# Reshaping a nanobody's interface with a bacterial baseplate protein

The target is a bacterial baseplate protein, or possibly one domain of it: MEDFLGRGLAHPLRLDPEDERLQLVSGEESIAQSIRLILKTRPGERITRPDFGCAVEDLLFGPLNTVTLSRMENRVKEALRRFEPRILVEEVTARVRGAGGCVLVEVVYRIRRTNSRHNLVYPFYLEER

The starting binder is a 126-residue nanobody: QVQLVESGGGLVQAGGSLRLSCAASGRTDDINDVGWFRQAPGKEREIVGAINVFSGKTYYADSVRGRVTISRDYAQNTVYLQMNSLKPEDTAVYYCAAVEYSPFDLSKFPRGVAYWGQGTQVTVSS

Predicted complex (target, then binder):
Amino acid sequence: MEDFLGRGLAHPLRLDPEDERLQLVSGEESIAQSIRLILKTRPGERITRPDFGCAVEDLLFGPLNTVTLSRMENRVKEALRRFEPRILVEEVTARVRGAGGCVLVEVVYRIRRTNSRHNLVYPFYLEER
Amino acid sequence: QVQLVESGGGLVQAGGSLRLSCAASGRTDDINDVGWFRQAPGKEREIVGAINVFSGKTYYADSVRGRVTISRDYAQNTVYLQMNSLKPEDTAVYYCAAVEYSPFDLSKFPRGVAYWGQGTQVTVSS
């Protein structure tokens, strides 16, 4: 990359196909992917970032009552506030999916740069333990 | 990852009713919203309505408001479009679409990141 781009035939480094693909993923899609990654990751799962992720696994082992669901909502809020600074988390709602064996979590968030509201539903599975 | 299959299309007389189905398979728990769209010959694909899978909140385009209802069946991972009082101008290929995230306003269904079904033909004869 550095030795690039021929002096008289210089090509801007920012037009590297890999950089261009990363730019195309930026914005709303990039934020949604980040949110899913944070929620998918258990703390300790990433060797270089052992605090990264969302600590809800222990709550899924216990009874899924109003108190437990509220604790899950709070842990999701805290993880997103800590690890996804491009958003404001407005609301997190958890509910048990009846026969599905999972807890569905809806995140309502506002993207800081555009001030636009979005939502995303993420499943935490009980059966995959 | 998500596959969508529409069914229930066909020929119907003006004033009649038809129910379309959108069956989802694969990673269906990741679906945030499902939208119904239609495309008449020579026209652009337009939204008919949408539903948020988590809340059940719905949106209907003005052109069909009062004549359509969108509902869901969690057990079968299926979303329905009930159309009543059909008119010849409702003739189109109908598509369902699903997204994993969206603007909160259902009218702004994000087509560019959607999974699409293959479509089902609806023909309304006069």

The site combines a helical patch (Glu28, Glu29, Ala32, Arg36) with strands that include Arg95, Arg97, Glu106 and the stretch from Arg117 to Tyr125. The nanobody meets it with all three binding loops, CDR1, CDR2 and CDR3. Numbering is sequential along each chain and follows no antibody scheme. All structures and binding outcomes here are predicted, not measured.

## Round 1

Changing the binder's aspartate 29 to serine and glutamate 100 to glutamine is predicted to hurt binding badly. In CDR1, Asp29 forms a salt bridge with target Arg97 and a hydrogen bond with Tyr125, while Glu100 in CDR3 makes a backbone hydrogen bond to target Arg36. The variant has no reliable pose, but the lost charge pair is a plausible cause.

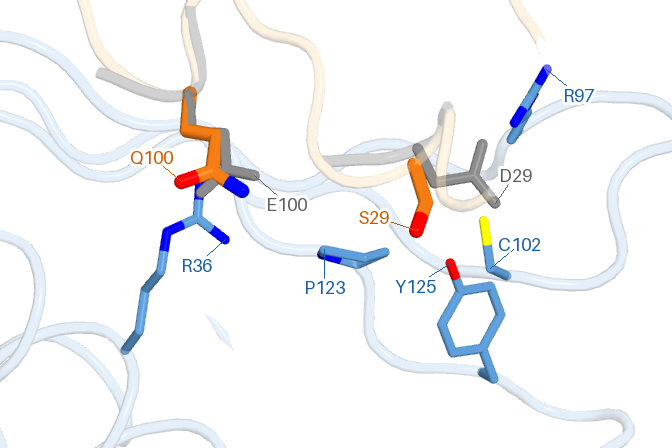
Ser29 and Gln100 overlaid on the earlier pose near target Arg36, Arg97 and Tyr125, with old side chains gray, new ones orange and target residues blue. Each close-up shows one of several predicted models, with close polar atoms joined by dashes; a bond that most other predictions lack is treated as absent in the text.

## Round 2

With aspartate 30 to serine and serine 102 to glycine, predicted affinity declines steeply. Asp30 pairs with target Arg36, and Ser102 hydrogen-bonds to target His118 and Asn119. The variant cannot be placed with confidence, and either substitution could be responsible.

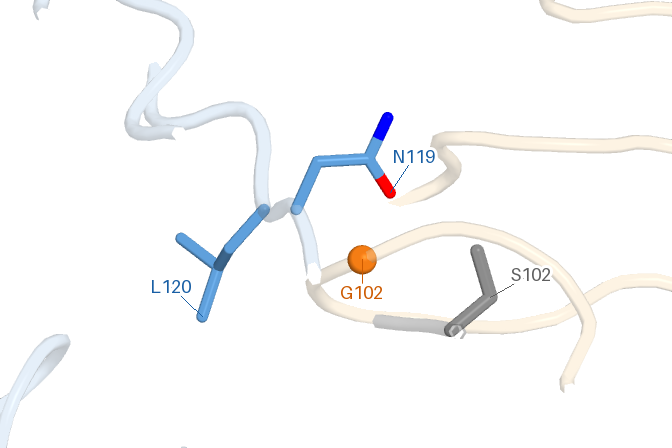
Gly102 overlaid on the earlier pose, beside target Asn119 and Leu120.

## Round 3

With aspartate 30 to phenylalanine and glutamate 100 to glutamine, the modelled bond with the target is far stronger than in the starting design. Position 30 trades its salt bridge and backbone hydrogen bond with target Arg36 for packing against Tyr122 and Pro123, rings that suit an aromatic neighbour. Gln100 keeps its backbone bond to Arg36, while binder Pro103 eases away from target His118. The new packing may explain the gain, though neither substitution is tested alone. This variant becomes the running best.

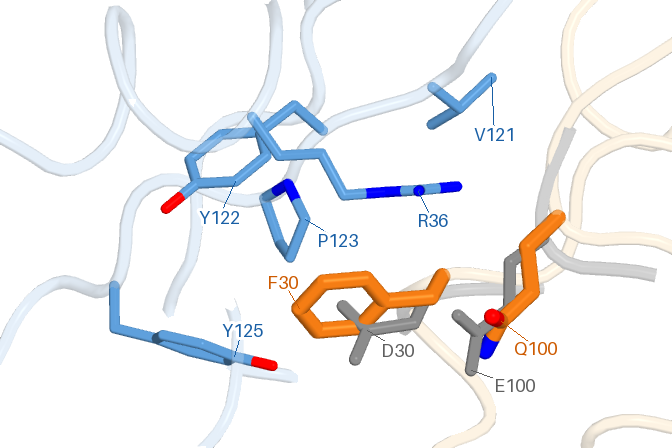
Phe30 and Gln100 with target Arg36, Tyr122 and Pro123.

## Round 4

The serine 102 to glycine change, now alone, greatly hurts predicted binding. Glycine preserves the backbone-to-backbone hydrogen bond with target Asn119 but loses serine's additional bond to that residue. The hydroxyl probably matters, and glycine may also loosen the loop.

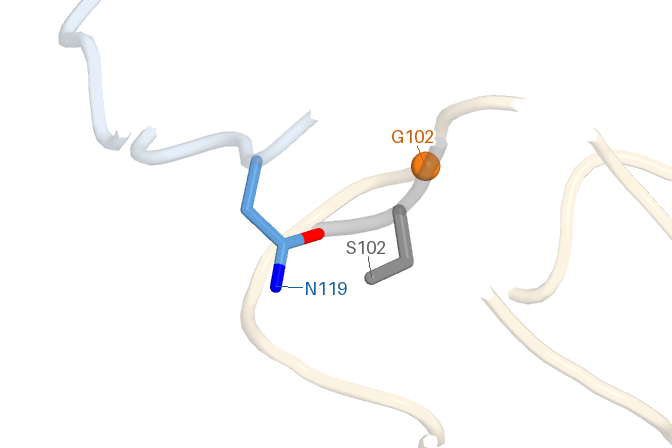
Gly102 beside target Asn119.

## Round 5

For phenylalanine 54 to arginine with proline 103 to tyrosine, computed affinity falls sharply. Phe54, in CDR2, rests against target Thr93, Arg95, Leu104, Glu106 and Val121, whereas Pro103 only grazes the target. Arginine may suit the nonpolar parts of that surface poorly, but no dependable pose emerges and the two effects cannot be separated.

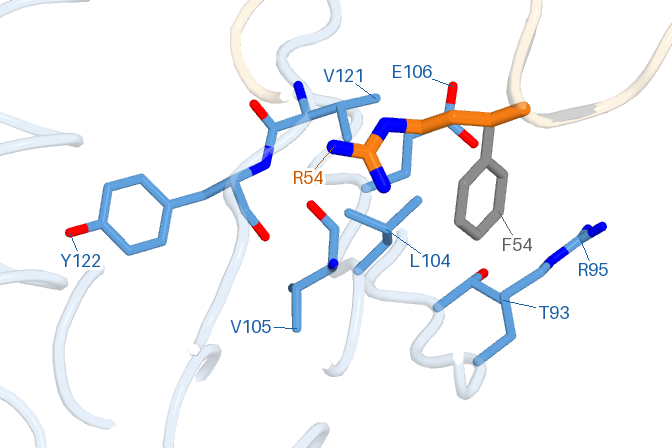
Arg54 overlaid on the earlier pose, among target Arg95, Leu104 and Val121.

## Round 6

With serine 102 to asparagine and proline 103 to isoleucine, predicted binding is far weaker than in the running best. The pose is uncertain. Asparagine may disturb the close fit of Ser102 against target Asn119, and removing proline may relax the loop's shape.

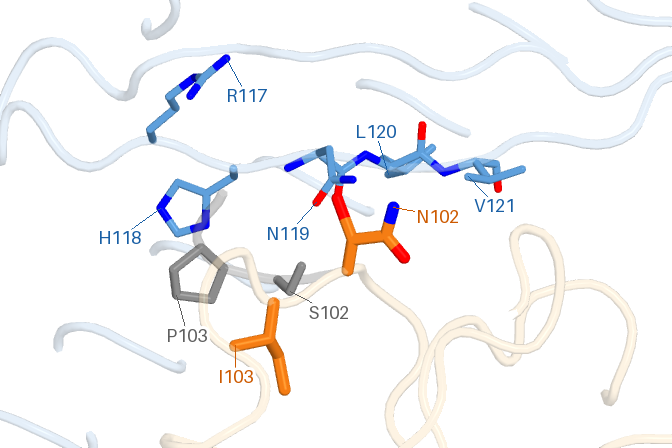
Asn102 and Ile103 near target Arg117, His118 and Asn119.

## Round 7

The phenylalanine 54 to glutamine change is expected to hurt binding severely. This substitution alone leaves no convincing pose, suggesting that a flexible polar amide cannot replace the ring lying against target Leu104, Val121 and their neighbours.

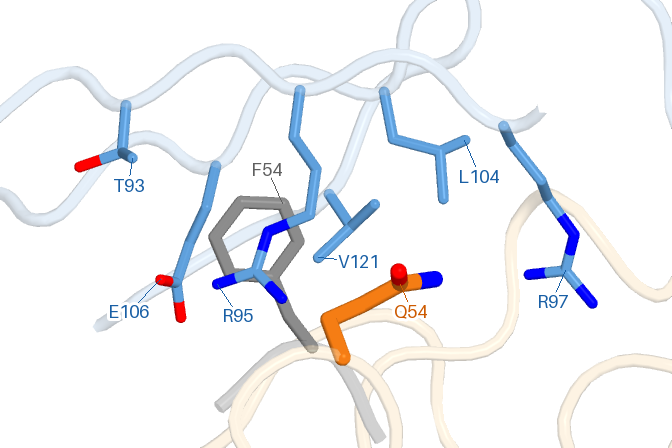
Gln54 overlaid on the earlier pose, near target Leu104, Glu106 and Val121.

## Round 8

For the phenylalanine 104 to tryptophan variant, predicted affinity declines. Both CDR3 residues lie against target Val108, Arg117 and Asn119 and pair with the backbone of Arg117, so the contacts do not explain the loss.

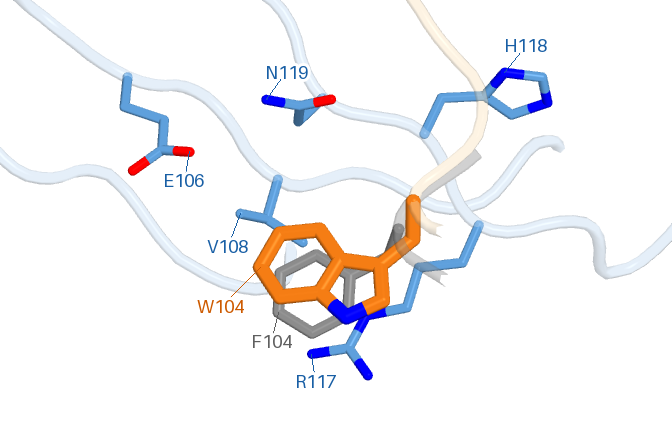
Trp104 with target Val108, Arg117 and Asn119.

## Round 9

In the glutamine 100 to phenylalanine variant, the modelled bond is stronger than in the running best. The backbone hydrogen bond to target Arg36 persists, and no new contact accounts for the gain. Phe100 is carried forward alongside Phe30.

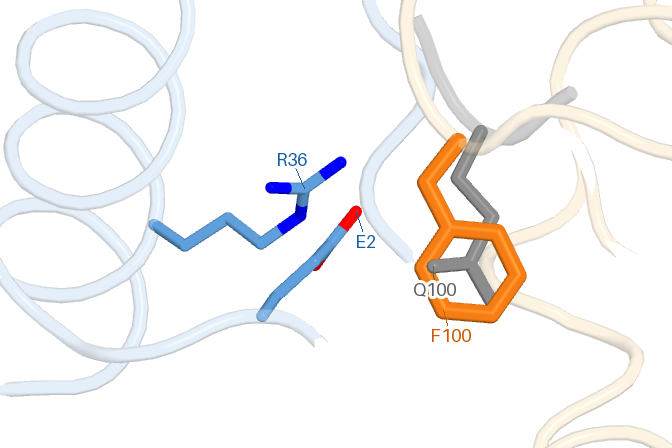
Phe100 with target Glu2 and Arg36.

## Round 10

Changing aspartate 29 to threonine and tyrosine 115 to phenylalanine greatly hurts predicted binding. No trustworthy pose remains. Binder Tyr115 has no stable target contact, so suspicion falls on losing the salt bridge from Asp29 to target Arg97, though that loss is not isolated.

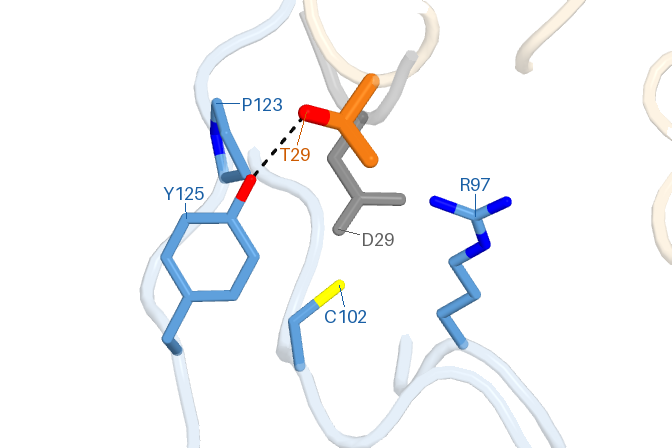
Thr29 near target Arg97, Pro123 and Tyr125.

## Round 11

For isoleucine 31 to phenylalanine, computed affinity drops steeply. Ile31 only brushes target Val121, and Phe31 finds no lasting contact. Elsewhere, binder Asp29 loses its salt bridge to Arg97, binder Asn52 loses its hydrogen bond to Glu106, and binder Phe30 shifts from Tyr122 toward Arg97 and Leu104. The bulkier residue appears to rearrange CDR1.

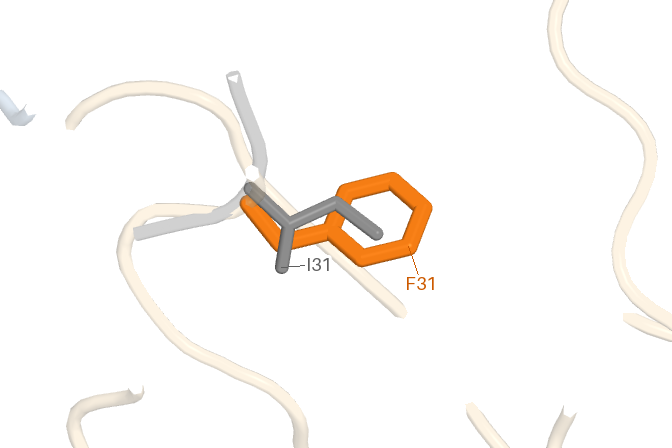
Phe31 in place of isoleucine, with no target residue near enough to draw.

## Round 12

With phenylalanine 104 to aspartate, the predicted bond is far weaker than in the running best. The variant has no well-defined pose. A short, charged side chain is probably a poor replacement for a ring covering target Val108 and packing beside Arg117, despite that arginine's positive charge.

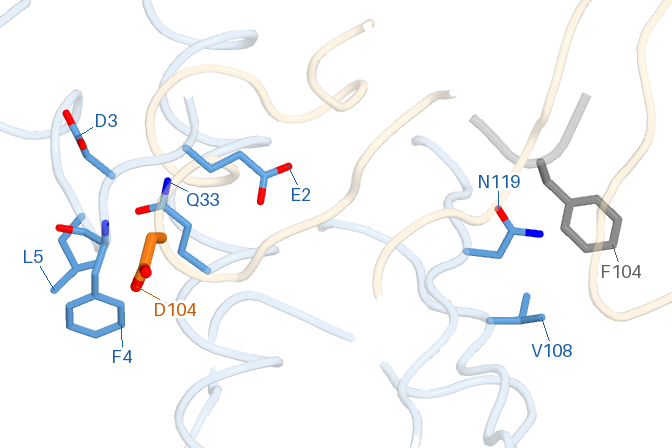
Asp104 overlaid on the earlier pose, near target Phe4, Leu5, Val108 and Asn119.

## Round 13

Changing aspartate 33 to methionine and tyrosine 101 to histidine helps predicted binding. His101 gives up tyrosine's contact with target Glu28, keeps those with Glu29, Ala32 and Leu120, and adds a hydrogen bond to Glu29. Binder Ser102 regains its backbone bond to His118, binder Asn32 swaps a hydrogen bond with Val121 for packing, and binder Tyr74 leaves Arg97. Position 33 has no stable target contact before or after, but could act indirectly. Both substitutions join the running best.

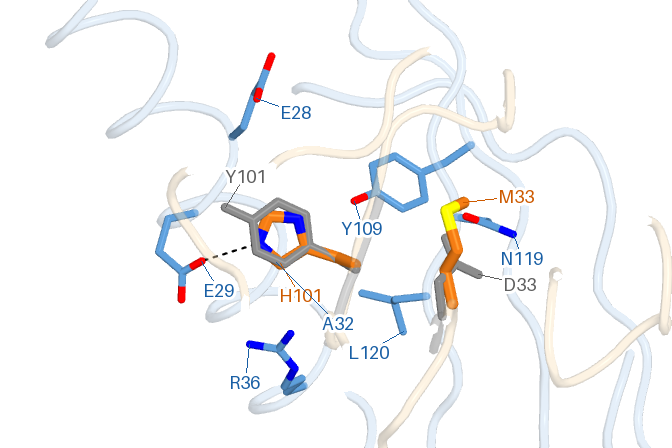
The His101 and Met33 substitutions, with target Glu29, Ala32 and Leu120.

## Round 14

For histidine 101 to asparagine, predicted affinity declines sharply. Asn101 touches only target Ala32, losing Glu29 and Leu120, and binder Ser102 loses its bond to His118. A new salt bridge from binder Arg111 to target Glu28 does not compensate. The position seems to need the reach and surface of a ring.

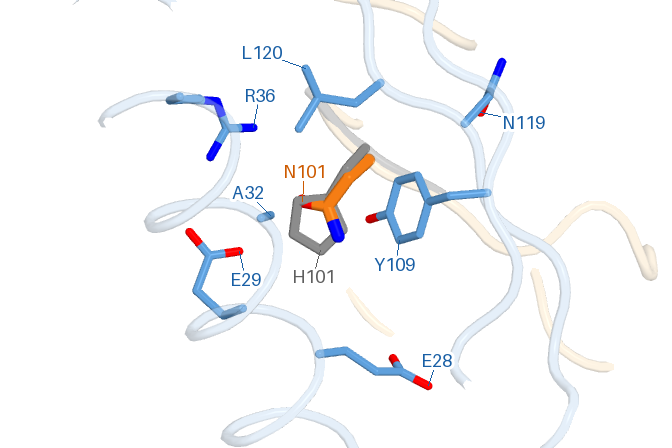
Asn101 with target Glu28, Glu29, Ala32 and Leu120.

## Round 15

With serine 102 to threonine and phenylalanine 104 to methionine, modelled binding is far weaker than in the running best. Backbone pairing with target Arg117 and Asn119 survives. However, Thr102 lacks serine's other bonds to His118 and Asn119 despite having a hydroxyl, and Met104 misses target Val108. Either loss could contribute.

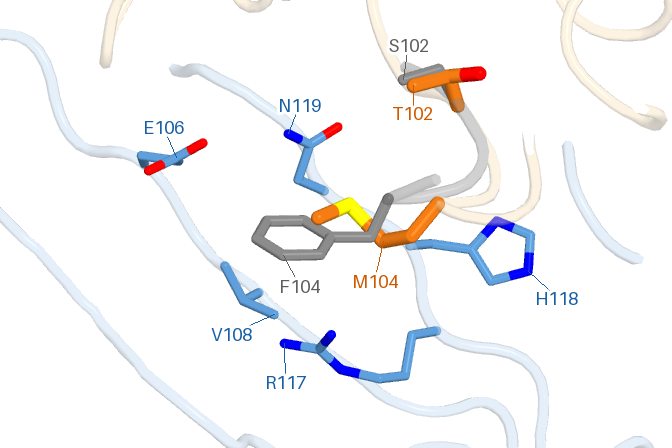
Thr102 and Met104 with target Val108, Arg117, His118 and Asn119.

## Round 16

The serine 102 to isoleucine change is predicted to hurt binding badly. The variant cannot be reliably positioned. Isoleucine has no hydroxyl to offer target Asn119, and its branched bulk may obstruct the backbone pairing.

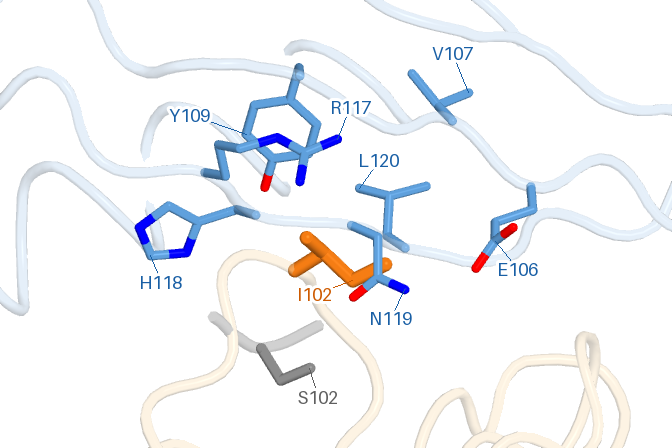
Ile102 overlaid on the earlier pose, beside target His118, Asn119 and Leu120.

## Round 17

For phenylalanine 54 to glutamine with proline 103 to glutamine, computed affinity falls far below the running best. No credible pose appears. The variant removes both the ring against target Leu104 and Val121 and the proline against target His118. Since Gln54 alone is damaging in round 7, this says little about position 103.

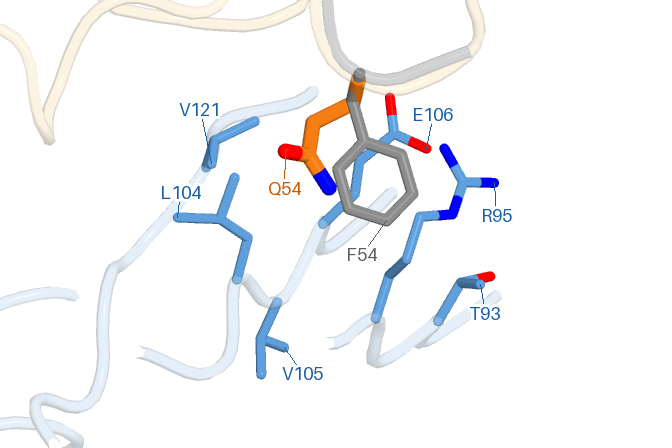
Gln54 overlaid on the earlier pose, among target Thr93, Arg95, Leu104 and Val121.

## What this target wants from a binder

The overall best is the round 13 design: QVQLVESGGGLVQAGGSLRLSCAASGRTDFINMVGWFRQAPGKEREIVGAINVFSGKTYYADSVRGRVTISRDYAQNTVYLQMNSLKPEDTAVYYCAAVFHSPFDLSKFPRGVAYWGQGTQVTVSS

It carries Phe30, Met33, Phe100 and His101, has a confidently modelled interface, and is predicted to bind far better than the start.

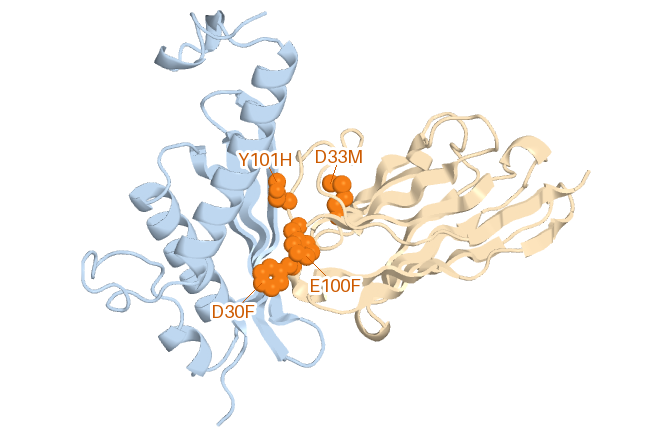
The final complex, with the target pale blue, the binder pale orange and the substituted side chains as orange spheres.

The predictions favor a CDR3 that pairs its backbone with the target strand from Arg117 to Asn119. They prefer small, hydrogen-bonding serine at binder position 102, and phenylalanine at 104 against target Val108. At 101 they favor a ring that reaches target Glu29 and Leu120, with histidine adding a hydrogen bond. Phenylalanine beats glutamine at 100 for reasons the contacts leave open.

In the other loops, the predictions favor phenylalanine at 54 over target Leu104 and Val121. Paired substitutions also point, less directly, to an aromatic ring at 30 against target Tyr122 and Pro123, and an acidic residue at 29 facing target Arg97.

They argue against shrinking or enlarging binder Ser102, putting polar side chains at 54 or 104, enlarging 104 to tryptophan, shortening 101 to asparagine, or adding bulk at 31, where a residue with little contact of its own can unsettle its neighbours.